The target is a TetR family transcriptional regulator from Pseudomonadota. The binding site combines helices and loops toward the N-terminal end of the sequence shown, and the binder is an antibody Fv.

Target sequence: MQRVALQDKRENLQQALLRVIARDGIEQATVRNIAAEANINPAAISYAFAGKDELMMSLHLALQADVHDVITQAVKACSTIEEAIAKMAKAYFEHTVRDPDRQRAHMELTLSALARVESREIAKMQYEGYIKQLVDAVSQLDDGCISKADITAIARLGLAIMDGVIIQYLSTHNLSACKKTLNLGIALLVNHCKLLKEQ

Starting binder: VH: QVQLVQSGAEVKKPGASVKVSCKASGYNFGWYVINWVRQAPGQGLEWMGWIIPGERDSDYAQKVQGRVTMTADTSTSTAYMDLRSLRSDDTAVYYCARPGSYDDGVFEDVWGQGTTVTVSS VL: DIVMTQTPLSLSVTPGQPASISCKSSQSVYDGKNMVYLYWYLQKPGQPPQLLIYEASNRVSGVPDRFSGSGSGTDFTLKISRVEAEDVGIYYCMQDLRFSNTFGQGTKVEIK

Binder residues carry H: or L: for the heavy or light chain, and unprefixed residues belong to the target. Numbering runs sequentially along each chain, following no antibody scheme. All structures and binding outcomes here come from computation, not measurement.

## Mutant 1

H:Tyr32 in CDR-H1 rests against Ser46, H:Asp103 in CDR-H3 has no stable contact, and L:Arg98 in CDR-L3 grazes Asn39 through Asn41. What do H:Y32F, H:D103S and L:R98H do together?

Result: The mutant ranks about level with the start, which is retained. H:Phe32 adds contact with Ala50, and the L:His98 backbone hydrogen-bonds to Asn41. The tyrosine hydroxyl appears dispensable.

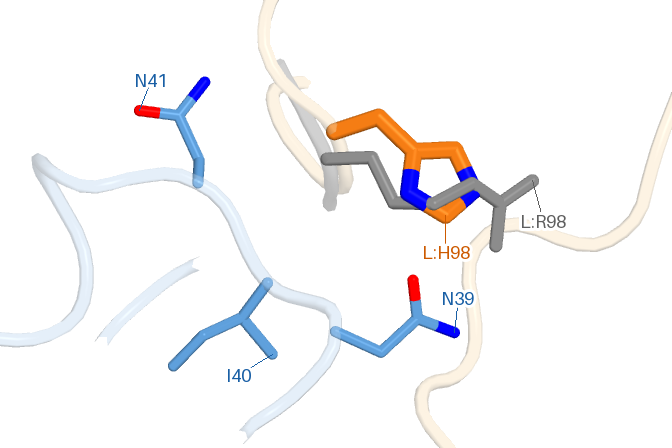
L:R98H, with the old side chain gray, the new one orange, and target residues Asn39, Ile40 and Asn41 blue. The close-ups each come from a single predicted structure, whose polar contacts are dashed; the text follows the consensus of the predictions, so the two can differ.

## Mutant 2

L:Tyr37 in CDR-L1 touches Ala44, L:Asn58 in CDR-L2 hydrogen-bonds to Gln2, and L:Arg98 skims the Asn41 loop. How do L:Y37W, L:N58E and L:R98F fare?

Result: The calculation disfavors them. L:Trp37 still meets Ala44 and L:Phe98 engages Asn39 and Asn41, but the Gln2 bond disappears, as does a backbone bond between L:Leu97 and Asn41. Added aromatic bulk may not repay those losses.

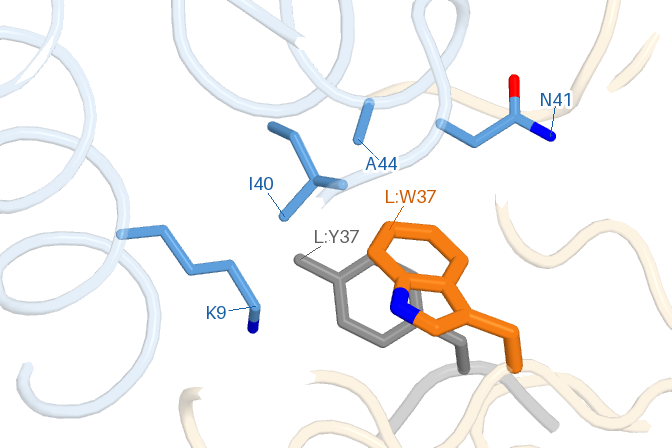
L:Y37W beside Lys9, Ile40, Asn41 and Ala44.

## Mutant 3

H:Tyr102 in CDR-H3 bonds to Gln2 and leans on Tyr47, H:Tyr32 meets Ser46, and L:Lys33 in CDR-L1 meets Asn12. What follows from H:Y32L, H:Y102L and L:K33Y?

Result: This combination scores below the start. H:Leu32 and L:Tyr33 keep their partners, while H:Leu102 only brushes the target. That looser fit could contribute, though no replacement is tested alone here.

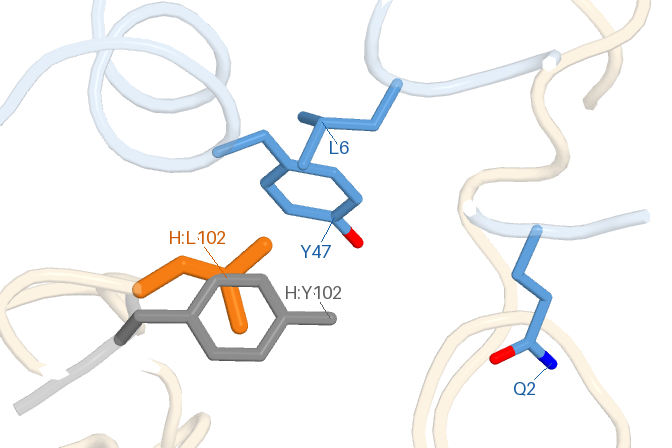
H:Y102L with Gln2, Leu6 and Tyr47.

## Mutant 4

H:Ile52 in CDR-H2 lies against Val31 and Pro42, and L:Leu97 in CDR-L3 pairs its backbone with that of Asn41. What happens with H:I52Y and L:L97S?

Result: The pair ranks worse, and the model cannot place the binder reliably. Tyrosine may be too large beside Val31 and Pro42, but there are no dependable contacts to confirm this.

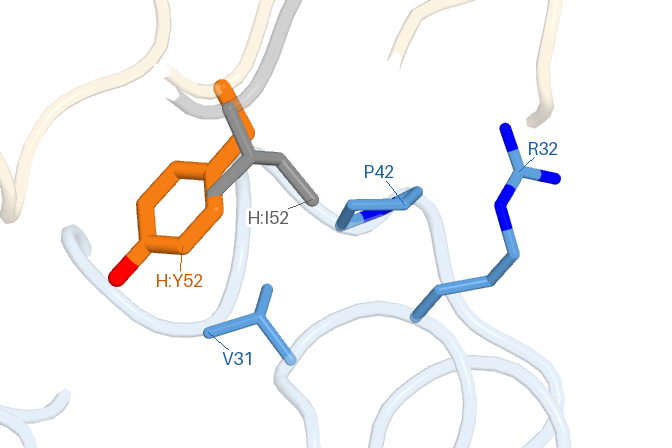
H:I52Y near Val31, Arg32 and Pro42.

## Mutant 5

H:Trp31 in CDR-H1 nestles among Val31, Ile45, Ser46 and Ala50 through Lys52, bonding to the Phe49 backbone. H:Glu55 in CDR-H2 engages Thr30, Val31 and Lys52, while L:Glu55 in CDR-L2 bonds to Tyr47. What is the effect of H:W31Y, H:E55A and L:E55T?

Result: They are expected to reduce affinity greatly, and the binder's placement becomes uncertain. Several hydrogen-bonding groups change at once, so the blame cannot be divided.

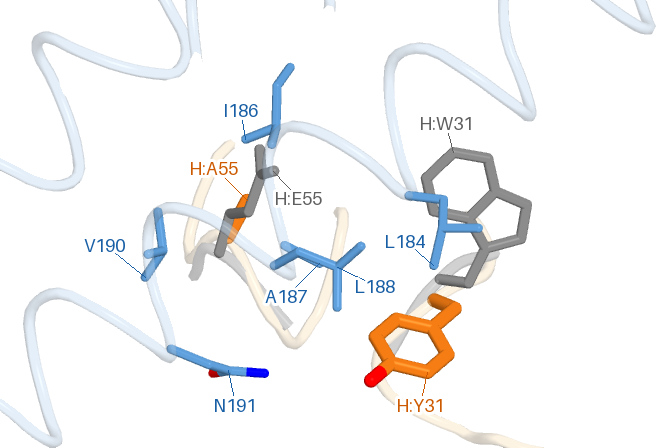
H:W31Y and H:E55A, with the old binder overlaid on the new pose and target residues including Leu184, Ala187 and Asn191.

## Mutant 6

H:Glu55 touches Thr30 and Val31, hydrogen-bonds to the Val31 backbone and forms a salt bridge with Lys52. What does H:E55T do alone?

Result: It ranks far worse, with no trustworthy binding geometry. Threonine is shorter and uncharged, so it probably cannot reproduce the carboxylate's hold on this patch.

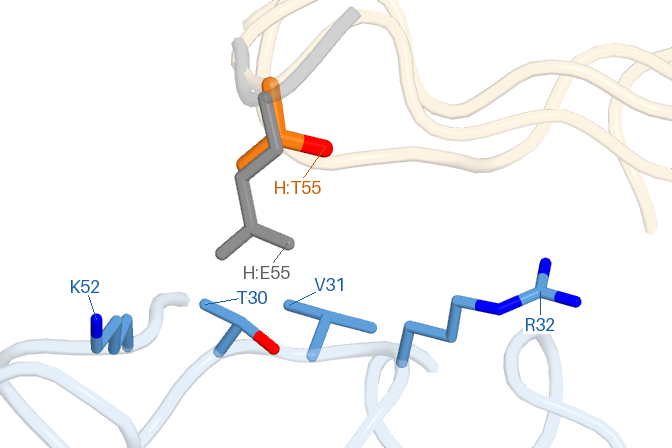
H:E55T among Thr30, Val31, Arg32 and Lys52.

## Mutant 7

H:Asp59, also in CDR-H2, forms a salt bridge with Arg32. How does H:D59S compare?

Result: Predicted binding is essentially unchanged, and the start remains the best design so far. Serine hardly reaches Arg32, but H:Asp57 also pairs with that arginine and may suffice.

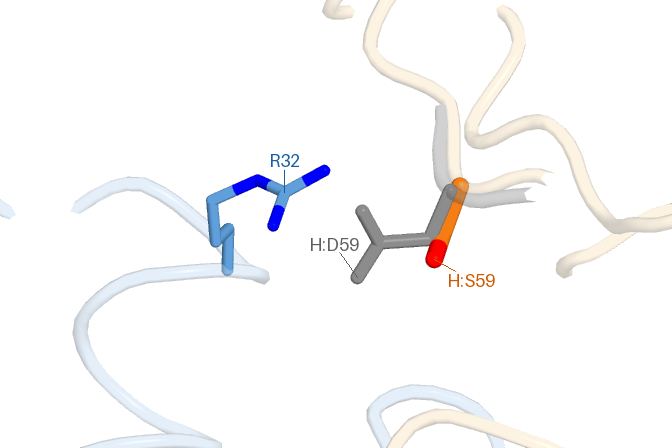
H:D59S next to Arg32.

## Mutant 8

H:Trp31 spans Val31 and the Phe49 loop, H:Tyr102 meets Gln2 and Tyr47, and H:Phe107 in CDR-H3 also meets Tyr47. Where do H:W31S, H:Y102W and H:F107I leave the design?

Result: It is less likely to bind, by the model. H:Trp102 reaches Leu6, Ala48 and the Tyr47 backbone, and H:Ile107 keeps Tyr47, but H:Ser31 makes only glancing contact. Losing the broad indole there is a plausible cause.

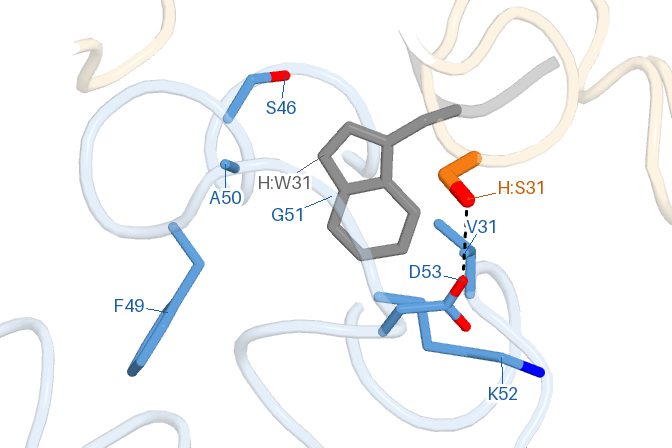
H:W31S with Val31, Ser46 and Phe49 through Asp53.

## Mutant 9

Neither H:Asp103 nor L:Asn34 in CDR-L1 has a lasting contact, whereas L:Phe99 in CDR-L3 covers Ala35, Ala36 and Pro42. What comes of H:D103V, L:N34Y and L:F99E?

Result: The mutant scores above the start and becomes the best design so far. L:Tyr34 reaches Ala5, and L:Arg98 gains a bond to the Asn39 backbone. H:Val103 has no steady partner and L:Glu99 merely grazes Asn41, so the contacts explain the gain only partly.

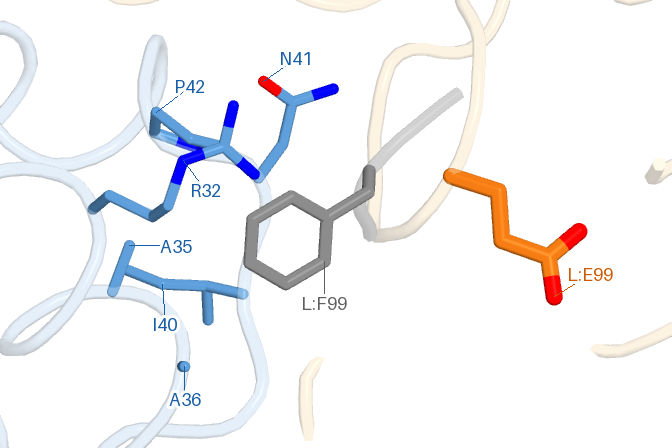
L:F99E near Arg32, Ala35, Ala36, Asn41 and Pro42.

## Mutant 10

In this new background, H:Tyr102 sits against Leu6 and Tyr47. What does H:Y102L do by itself?

Result: It is expected to enhance affinity and is carried forward. Leucine contacts Leu6, Lys9 and Tyr47 and forms a backbone-to-backbone bond with Tyr47, while H:Ser101 bonds to the Ser46 and Tyr47 backbones. The smaller side chain may let CDR-H3 settle closer. The same replacement made little contact in mutant 3, so its value seems to depend on context.

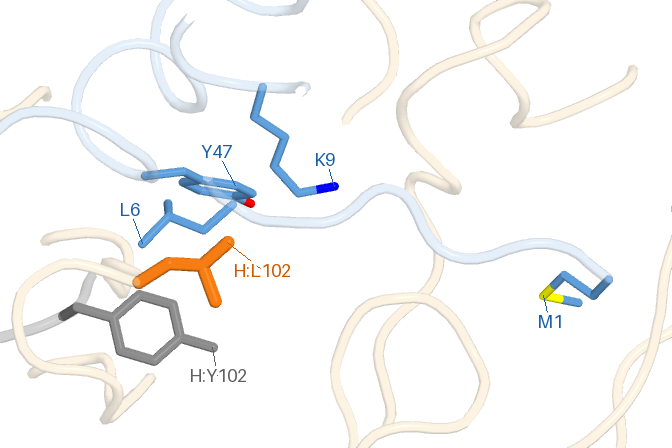
H:Y102L with Met1, Leu6, Lys9 and Tyr47.

## Mutant 11

In CDR-L1, L:Asp31 lightly touches Asn39 and Ile40, and L:Tyr39 hydrogen-bonds to Tyr47. How does the model judge L:D31N with L:Y39G?

Result: The mutant ranks better, and both replacements stay. L:Asn31 bonds to the Ala38 and Asn39 backbones, while L:Gly39 has no stable contact. An amide can donate hydrogen bonds to backbone carbonyls where a carboxylate cannot, which may help, although the glycine's share is unknown.

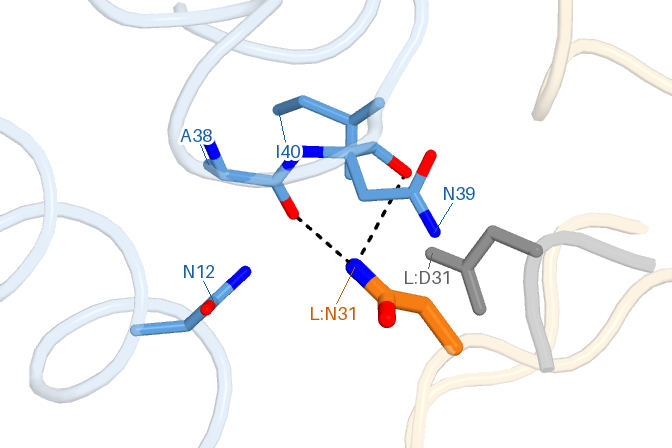
L:D31N beside Asn12, Ala38, Asn39 and Ile40.

## Mutant 12

H:Tyr32 touches Ser46, H:Trp50 in CDR-H2 lies on Arg32 and Pro42, and L:Asn101 in CDR-L3 bonds to Asn41. What do H:Y32F, H:W50Q and L:N101D bring?

Result: Favored by the calculation, all three enter the best design so far. H:Gln50 and L:Asp101 both bond to Asn41, H:Phe32 adds Ala50, and H:Ile52 picks up Arg32 and Pro42. H:Glu55 trades its Lys52 salt bridge for a bond to the Arg32 backbone. Polar partners may suit Asn41, but no single replacement can be credited.

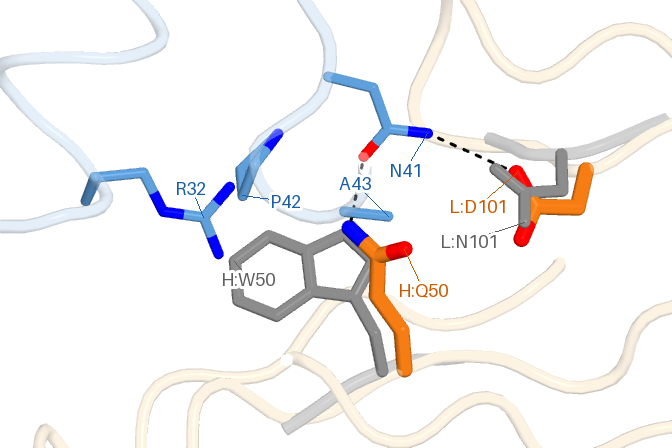
H:W50Q and L:N101D around Arg32, Asn41, Pro42 and Ala43.

## Mutant 13

H:Trp31 still lies between Val31 and the Phe49 loop, and L:Tyr37 now contacts Lys9, Ile40, Ala44 and Tyr47. What if both become aliphatic, through H:W31L and L:Y37V?

Result: The mutant scores far below the best design so far. H:Leu31 only skims Ala50 through Asp53, without the Phe49 bond, and L:Val37 loses steady contact. Hydrophobic character alone apparently cannot replace the reach of one or both rings.

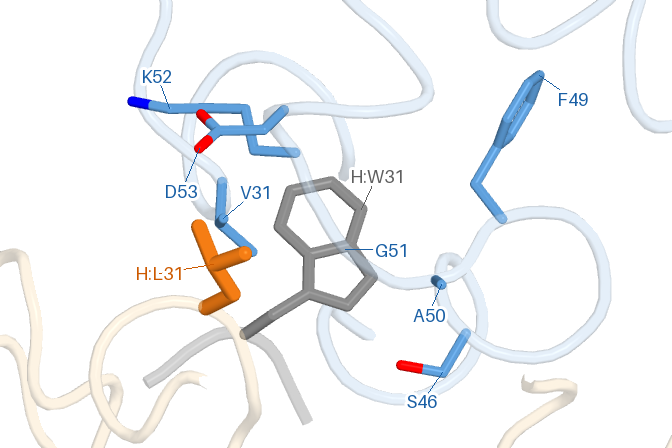
H:W31L with Val31, Ser46 and Phe49 through Asp53.

## Mutant 14

H:Phe107 touches Tyr47, and L:Leu97 meets Ile40 and the Asn41 backbone. L:Glu99 now forms a salt bridge with Arg32 and rests on Asn41 and Pro42. How do H:F107Y, L:L97I and L:E99D perform?

Result: They are expected to reduce affinity and are dropped. H:Tyr107 retains Tyr47, and L:Ile97 keeps the backbone bond but loses Ile40. L:Asp99 loses the salt bridge, perhaps because it is one methylene too short.

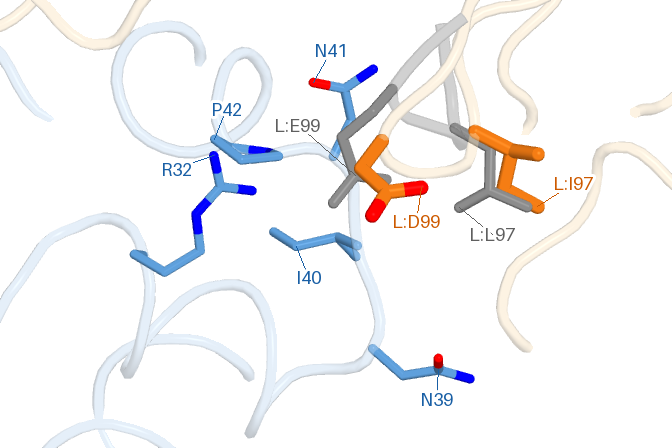
L:E99D and L:L97I with Arg32 and Asn39 through Pro42.

## Mutant 15

H:Gln50 bonds to Asn41, H:Leu102 meets Leu6 and the Tyr47 backbone, and L:Val29 in CDR-L1 has no regular target partner. What happens when the reversions H:Q50W and H:L102Y accompany L:V29L?

Result: The combination ranks worse and is not kept. H:Trp50 gives up Asn41 and takes over Arg32 and Pro42 from H:Ile52. H:Tyr102 touches more of the target than leucine does, and L:Leu29 stays uninvolved. The lost Asn41 bond may matter, but the contacts give no clear explanation.

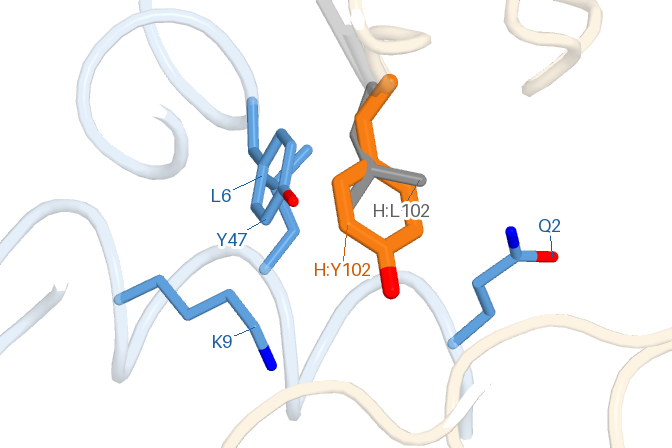
H:L102Y with Gln2, Leu6, Lys9 and Tyr47.

## What the predictions favor

Mutant 12 is the best design overall and ranks far better than the start. It carries H:Y32F, H:W50Q, H:Y102L, H:D103V, L:D31N, L:N34Y, L:Y39G, L:F99E and L:N101D.

Final binder: VH: QVQLVQSGAEVKKPGASVKVSCKASGYNFGWFVINWVRQAPGQGLEWMGQIIPGERDSDYAQKVQGRVTMTADTSTSTAYMDLRSLRSDDTAVYYCARPGSLVDGVFEDVWGQGTTVTVSS VL: DIVMTQTPLSLSVTPGQPASISCKSSQSVYNGKYMVYLGWYLQKPGQPPQLLIYEASNRVSGVPDRFSGSGSGTDFTLKISRVEAEDVGIYYCMQDLRESDTFGQGTKVEIK

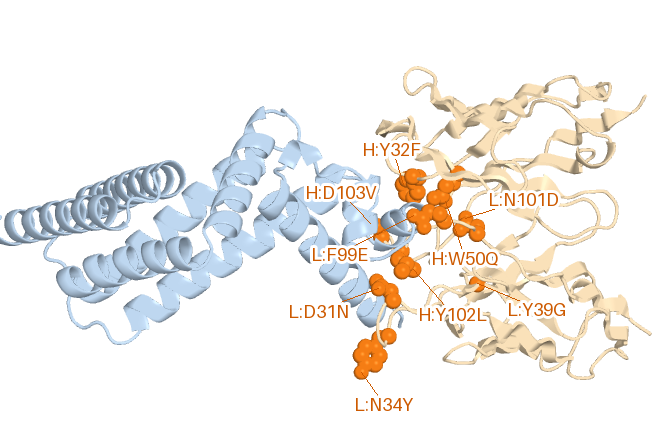
The whole final complex, with the target pale blue, the binder pale orange and side chains that differ from the start as orange spheres.

The predictions favor a long acidic side chain, H:Glu55, reaching the backbone of Val31 and Arg32. Its Lys52 salt bridge seems optional, as does the bridge from H:Asp59 to Arg32. They also favor tryptophan at H:31 against the Phe49 loop and tyrosine at L:37 by Ala44, although those positions change only alongside others.

Near Leu6 and Tyr47, leucine at H:102 is preferred to tyrosine in the later background, with CDR-H3 bonding to the target's backbone. The stretch from Ala38 to Asn41 appears to want hydrogen-bond partners, supplied by L:Asn31, H:Gln50, L:Asp101 and the CDR-L3 backbone, while L:Glu99 reaches across to Arg32.

By the model, the clearest thing to avoid is a short, neutral residue at H:55. Mutants that shrink H:Trp31, enlarge H:Ile52, shorten L:Glu99 or replace L:Tyr37 or L:Leu97 are also disfavored, though that evidence comes from combined replacements.